# Side-chain replacements in a nanobody against the CWC22 MI domain

The target is the MI domain of pre-mRNA-splicing factor CWC22 from Debaryomyces hansenii.

Target sequence: NYQKTVYLTVMSSMSSDEAVHKLIKLNFKKSNEEKYKNNEILVDMIIKCCSQEKTYSKYYGVIGEKLCSMNKSWHTIFIDTFKKYYSTIHQFETNSLRNIGKFFGHLFASDKLAIERSWNVIR

Starting nanobody (VHH), numbered sequentially rather than by an antibody scheme: EVQLVESGGGLVQPGRSLTLSCAASGSTLRGYVVGWYRQAPGKQRELVAAILSDVTDYADSVKGRFTISRDNAKNSIYLQMNSLRPEDTALYYCARKGNGPSDKDYWGQGTQVTVSS

Co-folded model of the target and the binder:
């Protein structure tokens, strides 16, 4: 299934560039609706892989940064996913929360995510 | 309104090359999946090549022979078709795919490529 394919792609790639190239290709033939749905799952899986690491790796932040740089639809997906994780923050273990926080912190610091709208949610 | 205009099609002999061009007006190709599709008589339309940023993908039948490229300054994409075969005969379409379920796809009218002795 798609979730497993994304997991294997992220965990087997040798660089963030390689991972992004492989992930983008997964949906080139898909309808716009299916592509968007799959990209929502893809972002969720990237964050899950990141959250399961012992310590945060920039590998994940750079993947997110590159995706956000491609077009506004990725930007929208990351914002929506940030809101979801923030609203359920109490459900995460301390280590996972730290890694998720560093992931989104990387994106905000890179200026690839809309800071003003994102910070409204944090309040 | 986004308009896509293909050019460069024609009749060529097997083994020869052609370059297709697609010029867009009304909006940018930047940030969208843009590609070449083809439809031969009696067959379904198939993706030939696609590009988003620096990421490209190709149908297996054209890998190593066809190259997609993009010129953002000219708001255009190109398809370099080398070592053409009779099986490449089709109507070739340029398309800009939407970025979400409510975002419209745009298609050109197509340019005919015929590979024949």
């Amino acid at each position: 299934n798609y979730q497993k394919t994304v997991y294997l792609t992220v965990m087997s790639s040798m660089s963030s560039d390689e991972a992004v190239h492989k992930l983008i290709k997964l949906n080139f033939k898909k309808s716009n609706e299916e592509k968007y749905k799959n990209n929502e799952i893809l972002v969720d899986m990237i964050i899950k892989c990141c959250s399961q690491e012992k310590t945060y790796s920039k590998y994940y932040g750079v993947i997110g940064e590159k995706l956000c740089s491609m077009n506004k639809s990725w930007h929208t997906i990351f914002i929506d996913t940030f809101k979801k994780y923030y609203s359920t923050i109490h459900q995460f273990e301390t280590n996972s929360l730290r890694n998720i926080g560093k992931f989104f912190g990387h994106l905000f610091a890179s200026d690839k995510l809309a800071i003003e709208r994102s910070w409204n949610v944090i309040r | 309104e986004v308009q896509l205009v293909e050019s460069g099609g024609g009749l060529v002999q097997p083994g020869r090359s052609l370059t297709l061009s697609c010029a867009a007006s009304g909006s940018t190709l930047r940030g969208y999946v843009v590609g070449w599709y083809r439809q031969a008589p009696g067959k379904q339309r198939e993706l030939v090549a696609a590009i988003l940023s620096d990421v490209t993908d190709y149908a297996d039948s054209v890998k190593g022979r066809f190259t997609i490229s993009r010129d953002n300054a000219k708001n255009s994409i190109y398809l370099q078709m080398n070592s053409l075969r009779p099986e490449d005969t089709a109507l070739y379409y340029c398309a800009r795919k939407g970025n979400g379920p409510s975002d419209k796809d745009y298609w050109g009218q197509g340019t005919q490529v015929t590979v024949s002795s």

All structures and binding outcomes here are predictions from a computer model of the interface, not measurements.

## The surface around target F28 and K35

The first trial makes the replacement V33E in CDR1, where the valine only grazes target F28 and K35. The variant is expected to be a stronger binder than the starting design, and it becomes the template, the best design so far, on which new replacements are made and judged. The glutamate rests against F28 and forms a salt bridge with K35. This charge pair probably outweighs the loss of a hydrogen bond from the backbone of binder G98 to the same lysine.

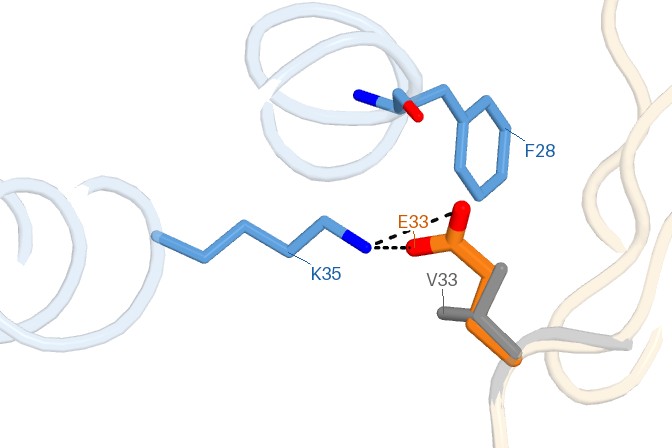
V33E beside target F28 and K35, with the old side chain in gray, the new one in orange and target residues in blue. Only one of the repeated predictions is pictured each time, with dashes for its possible hydrogen bonds; the description keeps to bonds found in a majority of the models.

In CDR2, V55D replaces a valine that lies against target H21, I24, K25 and F28. Predicted binding is about the same, and the template is kept. The aspartate forms a salt bridge with K25 and still meets F28, but it leaves H21 and I24, and the nanobody shifts, rearranging its contacts near target M70 and N71. The new charge pair may simply offset the lost packing.

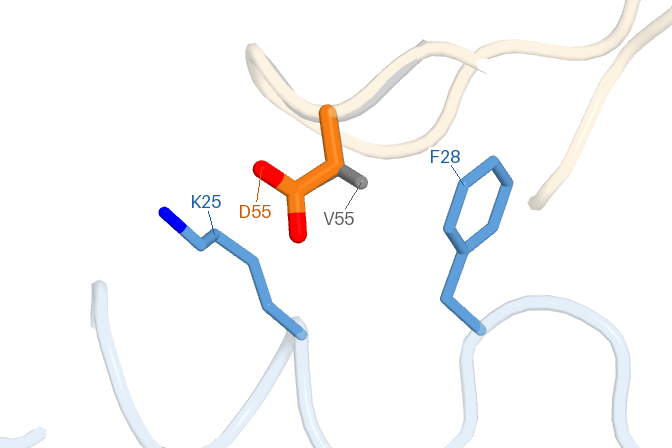
V55D with target K25 and F28, the old binder superimposed on the new pose.

## Loop contacts on either side of target K35

G100P places proline in CDR3, at a glycine that makes only glancing contact with target N32 and Y36. This design is expected to be a weaker binder and is set aside. The proline meets target N32, K35 and Y36 and makes a backbone hydrogen bond to S73, while binder D57 parts from target K25. The added contacts do not explain the decline, though the rigid ring may constrain the loop unfavorably.

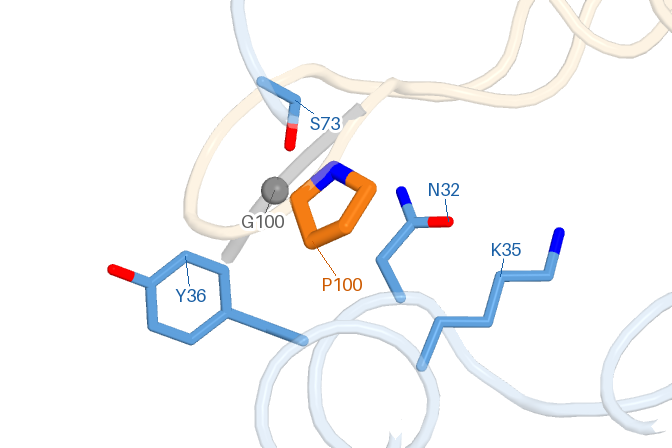
G100P with target N32, K35, Y36 and S73.

L52Y+D103N alters a CDR2 leucine nestled among target I24, F28 and M70, and a CDR3 aspartate whose backbone bonds to target N32. The result is expected to be a far weaker binder, so neither replacement is kept. No reliable bound arrangement emerges from which to read contacts. Tyrosine may be too large for the leucine's site, or the aspartate's charge may matter, and the trial cannot separate the two.

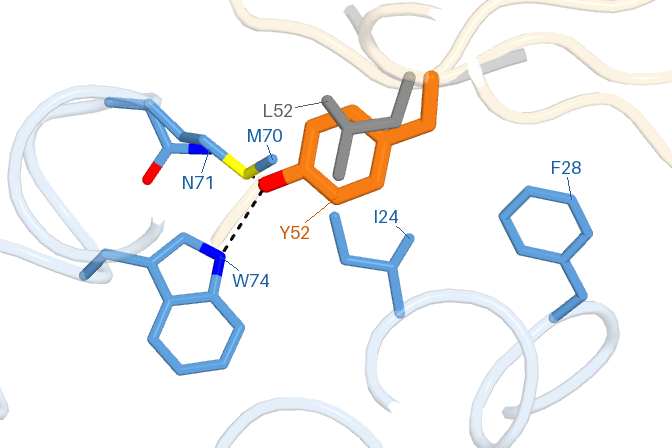
L52Y with target I24, F28, M70, N71 and W74.

D57Q removes the charge from a CDR2 residue that touches target K25 and F28 in the template. Binding is expected to be essentially unchanged, and the aspartate stays. The glutamine keeps only F28, while binder N99 gains packing against target N71. A negative charge at position 57 thus seems dispensable, despite the nearby lysine.

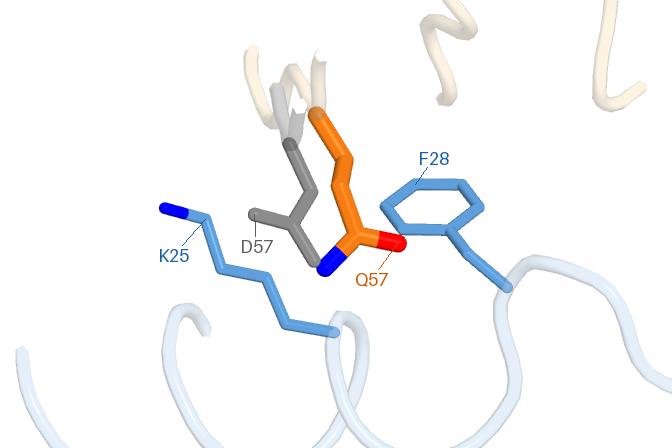
D57Q with target K25 and F28.

E33V+N99Q returns position 33 to valine and lengthens a CDR3 asparagine. In the template, binder E33 contacts target F28 and K35, and binder N99 hydrogen-bonds to target N71 and, through its backbone, S73. A weaker binder is expected, and the template stands. The salt bridge disappears and Q99 touches N71 without either hydrogen bond, although binder G98 regains its bond to K35. The first trial suggests that the reversion contributes, but the share of N99Q is unknown.

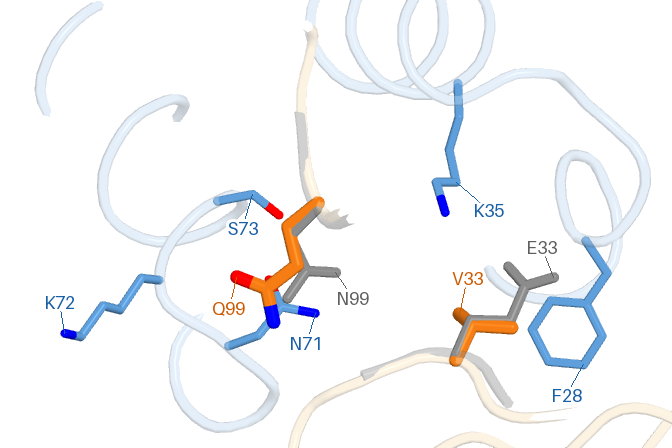
E33V+N99Q with target F28, K35, N71, K72 and S73.

## CDR3 beside target N32

D105Y puts an aromatic ring in place of a CDR3 aspartate that hydrogen-bonds to target N32. The variant is expected to bind about as well as the template and is not adopted. Tyrosine lies along N32 and bonds to both its side chain and its backbone. Binder T56 gains a hydrogen bond to target K25, and binder K97 bonds to the target backbone at F28 and K30. These gains may be balanced by the separation of binder L52 from target M70 and of binder D57 from target K25.

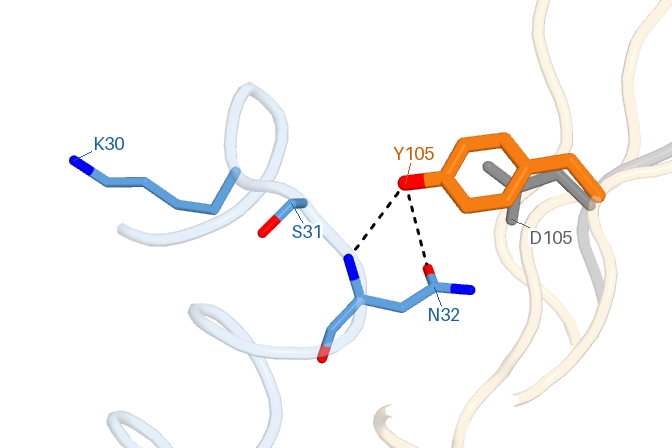
D105Y with target K30, S31 and N32.

D105L exchanges the same aspartate, the partner of target N32, for a purely nonpolar residue. This is expected to be a far weaker binder and is discarded. The nanobody cannot be placed on the target with confidence. Since aspartate and tyrosine can both make side-chain hydrogen bonds and leucine cannot, the position probably needs a polar group, though not necessarily a charge.

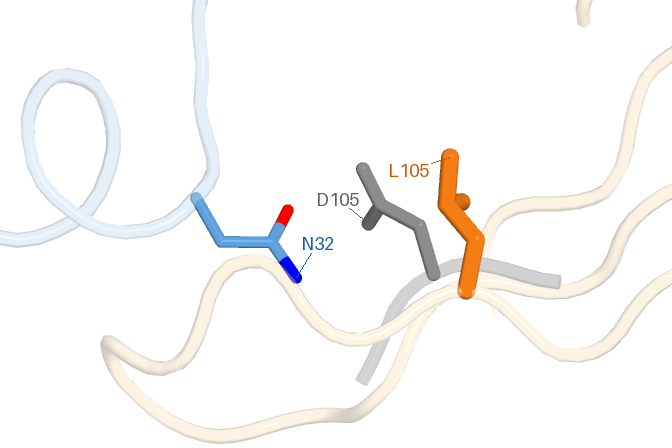
D105L with target N32.

## The region of target Y36 and N71 to T76

G100T introduces a small, branched, hydroxyl-bearing side chain at the glycine that skims target N32 and Y36. The design is expected to be a far stronger binder and becomes the template. Threonine settles against Y36, binder G98 recovers its backbone bond to target K35, and binder N99 packs against target N71. It plausibly supplies contact with the aromatic ring without the backbone restriction imposed by proline.

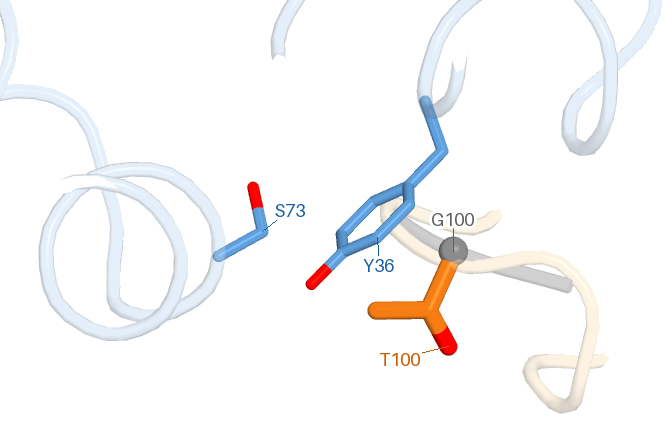
G100T with target Y36 and S73.

S53G+T100Y removes a CDR2 side chain that touches target M70 and enlarges the threonine lying on target Y36. The pair is expected to give a stronger binder, and both replacements enter the template. G53 makes no lasting contact with the target. Y100 spans target Y36, S73 and T76, with hydrogen bonds to T76 and the backbone of K72. Its ring and hydroxyl appear well suited to this partly aromatic, partly polar surface, but the gain cannot be assigned to either replacement alone.

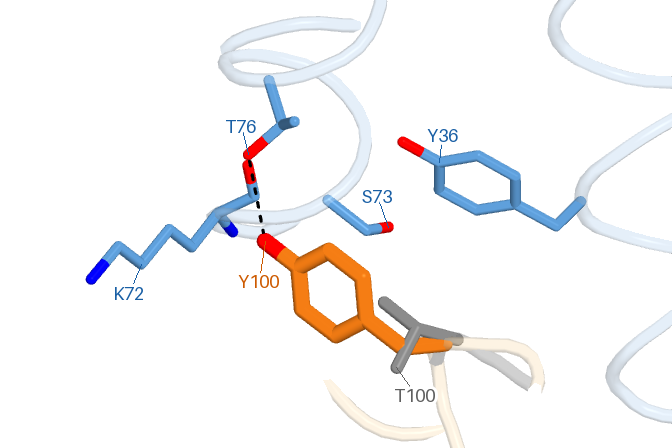
T100Y with target Y36, K72, S73 and T76.

G31D+Y100G adds an acid at a CDR1 glycine whose backbone bonds to target N71, and removes the tyrosine that reaches from target Y36 to T76. The variant is expected to be a weaker binder and is not kept. D31 preserves the backbone bond, whereas G100 only brushes target N32, Y36 and S73. Binder L47 and G98 also lose their links to target K29 and K35, respectively. The missing tyrosine is the likelier cause, although the aspartate is not tested alone.

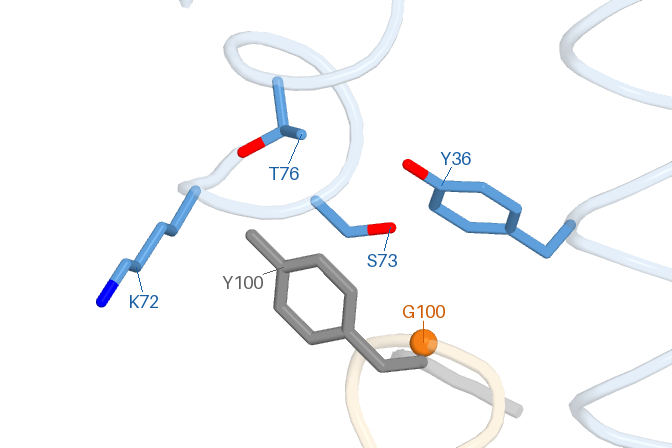
Y100G with target Y36, K72, S73 and T76.

G31N+D57E changes the same glycine beside target N71 and lengthens the aspartate that rests on target K25 and F28. The prediction is for a weaker binder, leaving the template in place. N31 touches N71 and bonds to the backbone of target M70, in place of the original backbone bond. E57 retains only F28, and binder G98 releases target K35. From this trial alone, either replacement could be responsible.

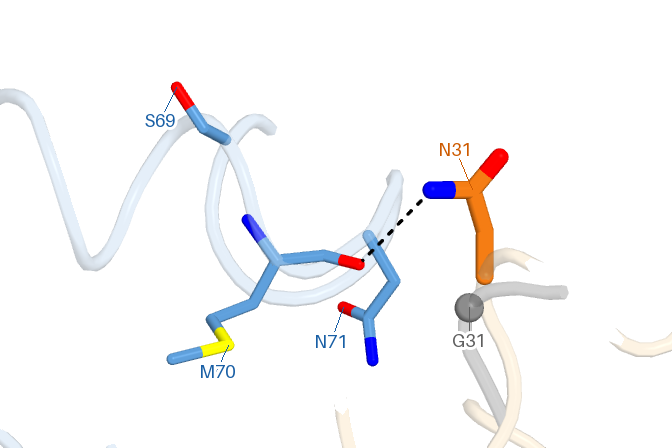
G31N with target S69, M70 and N71.

Y100L substitutes leucine for the tyrosine that engages target Y36, K72, S73 and T76. It is expected to be a far weaker binder, so tyrosine is retained. Leucine reaches only Y36 and makes none of the tyrosine's hydrogen bonds, which suggests that nonpolar bulk is not enough. Both favored residues here carry a hydroxyl, but threonine shows no hydrogen bond to the target, so the contacts do not fully explain why it fares well and leucine poorly.

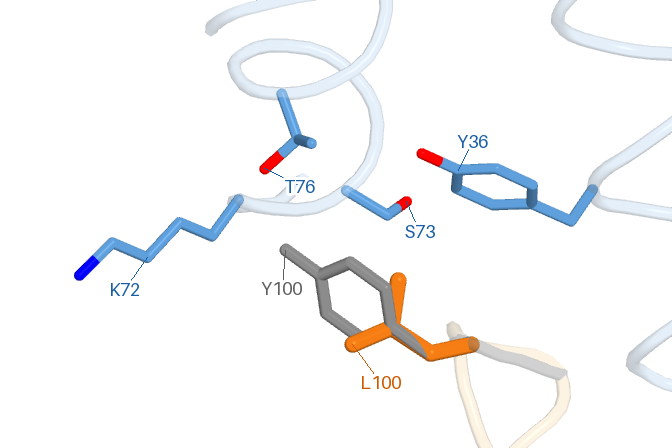
Y100L with target Y36, K72, S73 and T76.

## CDR1 beside target N71

G31Q+D103T replaces two residues that bond through their backbones, to target N71 and N32 respectively. A far weaker binder is expected, and the pair is dropped. Q31 touches N71 without the bond, while T103 keeps its bond and also meets target Y36. CDR3 rearranges, with the backbones of binder G98 and N99 bonding to Y36, G98 leaving target K35, and Y100 losing its bond to target K72. This disturbance may underlie the decline, though neither replacement is isolated.

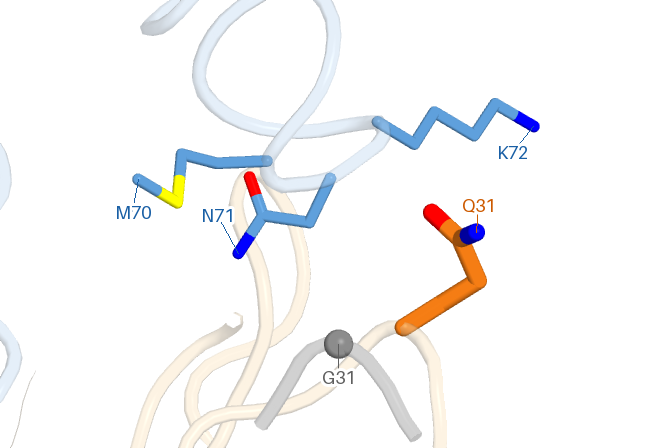
G31Q with target M70, N71 and K72.

G31W installs the largest side chain at the glycine bonded to target N71. The variant is expected to be neither a stronger nor a weaker binder, and the template is unchanged. Tryptophan gives up the backbone bond but lies against N71 and reaches target W119 and I122. The added surface may be offset in CDR2, where L52 leaves target M70, V55 leaves target K25, and D54 approaches the like charge of target D17.

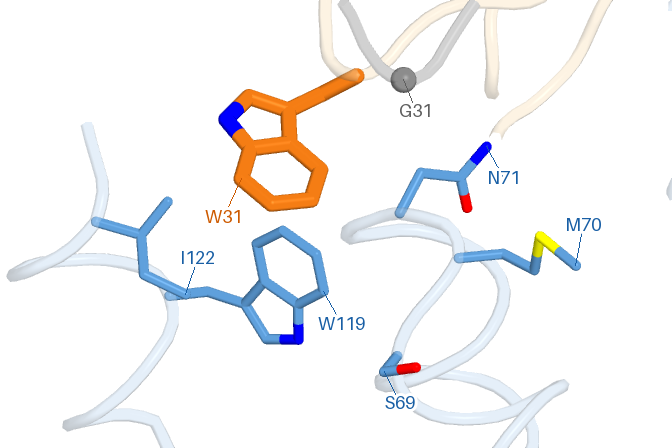
G31W with target S69, M70, N71, W119 and I122.

G31E tries a long acidic side chain at this glycine, again next to target N71. Expected binding stays about level, and glycine remains. Glutamate keeps the backbone bond and adds packing against N71, while binder D57 forms a salt bridge with target K25. However, binder L52, G98 and Y100 lose interactions with target M70, K35 and T76, respectively, so gains and losses appear to cancel.

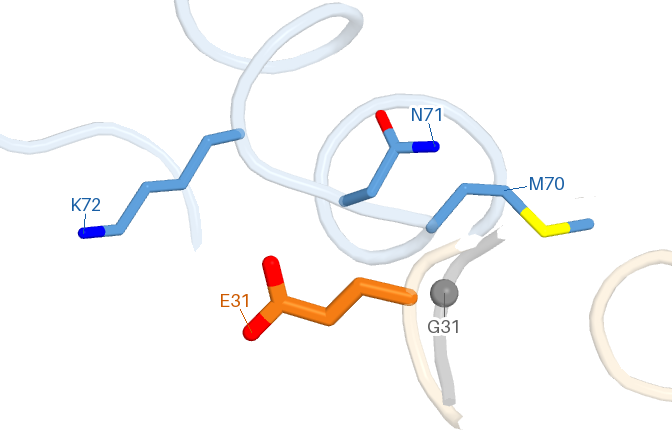
G31E with target M70, N71 and K72.

## CDR2 over target I24, K25 and F28

D57E, now made alone, adds a methylene group to the aspartate touching target K25 and F28. The design is expected to be a weaker binder and is not carried forward. Glutamate keeps F28 and loses K25, and this replacement could account for the earlier result with G31N+D57E. Glutamine loses the same contact without penalty, so that loss is an insufficient explanation. The longer side chain may hold its negative charge in a less suitable place.

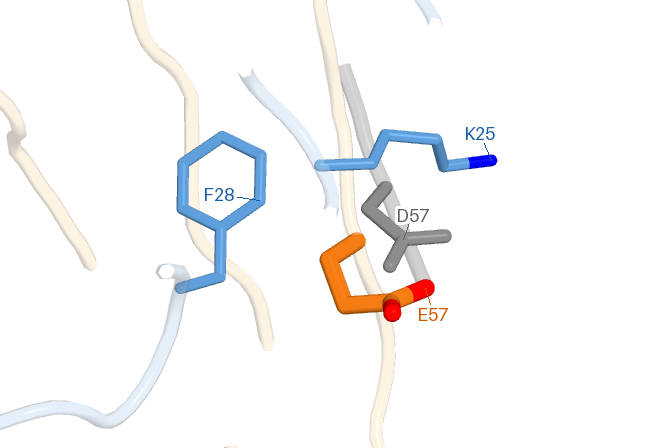
D57E with target K25 and F28.

L52V shortens the leucine that sits among target I24, F28 and M70. The variant is expected to be a comparable binder, and the template is kept. Valine holds F28 and M70 but no longer reaches I24, and binder V55 loses contact with target K25. A smaller aliphatic residue apparently covers enough of this hydrophobic patch.

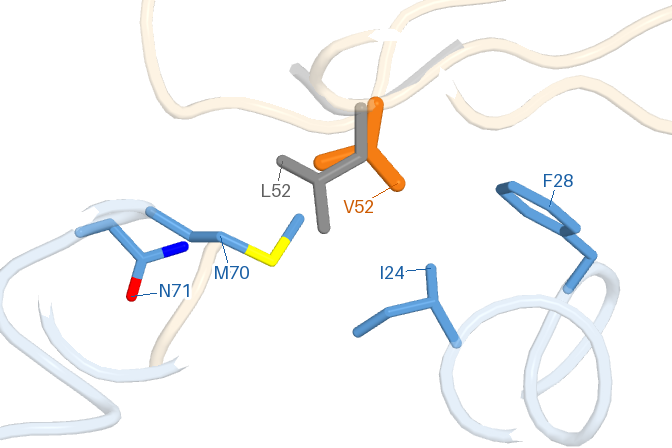
L52V with target I24, F28, M70 and N71.

## The interface as a whole

The best design carries V33E+S53G+G100Y relative to the start. It is expected to be a far stronger binder than the starting nanobody, and its interface is predicted with confidence.

Final sequence: EVQLVESGGGLVQPGRSLTLSCAASGSTLRGYEVGWYRQAPGKQRELVAAILGDVTDYADSVKGRFTISRDNAKNSIYLQMNSLRPEDTALYYCARKGNYPSDKDYWGQGTQVTVSS

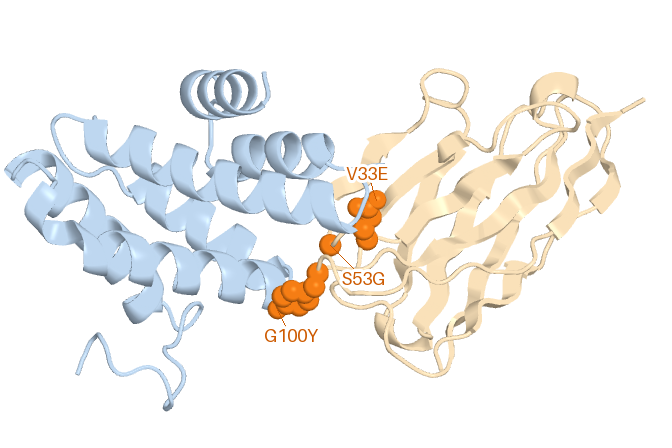
The final complex, with the target in pale blue, the binder in pale orange and the side chains that differ from the start as orange spheres.

The predictions favor a binder that covers the patch around target I24, F28 and M70 with modest nonpolar side chains, as A50, L52 and V55 do, and surrounds it with well-placed polar groups. Valine at binder position 52 and aspartate at 55 are tolerated. The clearest preferences are glutamate at 33, paired with target K35, and tyrosine at 100, lying on target Y36 and bonding to K72 and T76, with threonine also much better than glycine there. Position 105 appears to need a hydrogen-bonding partner for target N32, whereas extra bulk at 31 brings no predicted benefit.

The replacements to avoid in the binder are leucine or proline at 100, leucine at 105 and glutamate at 57. Tyrosine at 52 and changes to D103 also warrant caution, although they appear only in paired replacements. Across this surface, the predictions favor side chains that match the local chemistry while preserving the contacts of neighboring loops.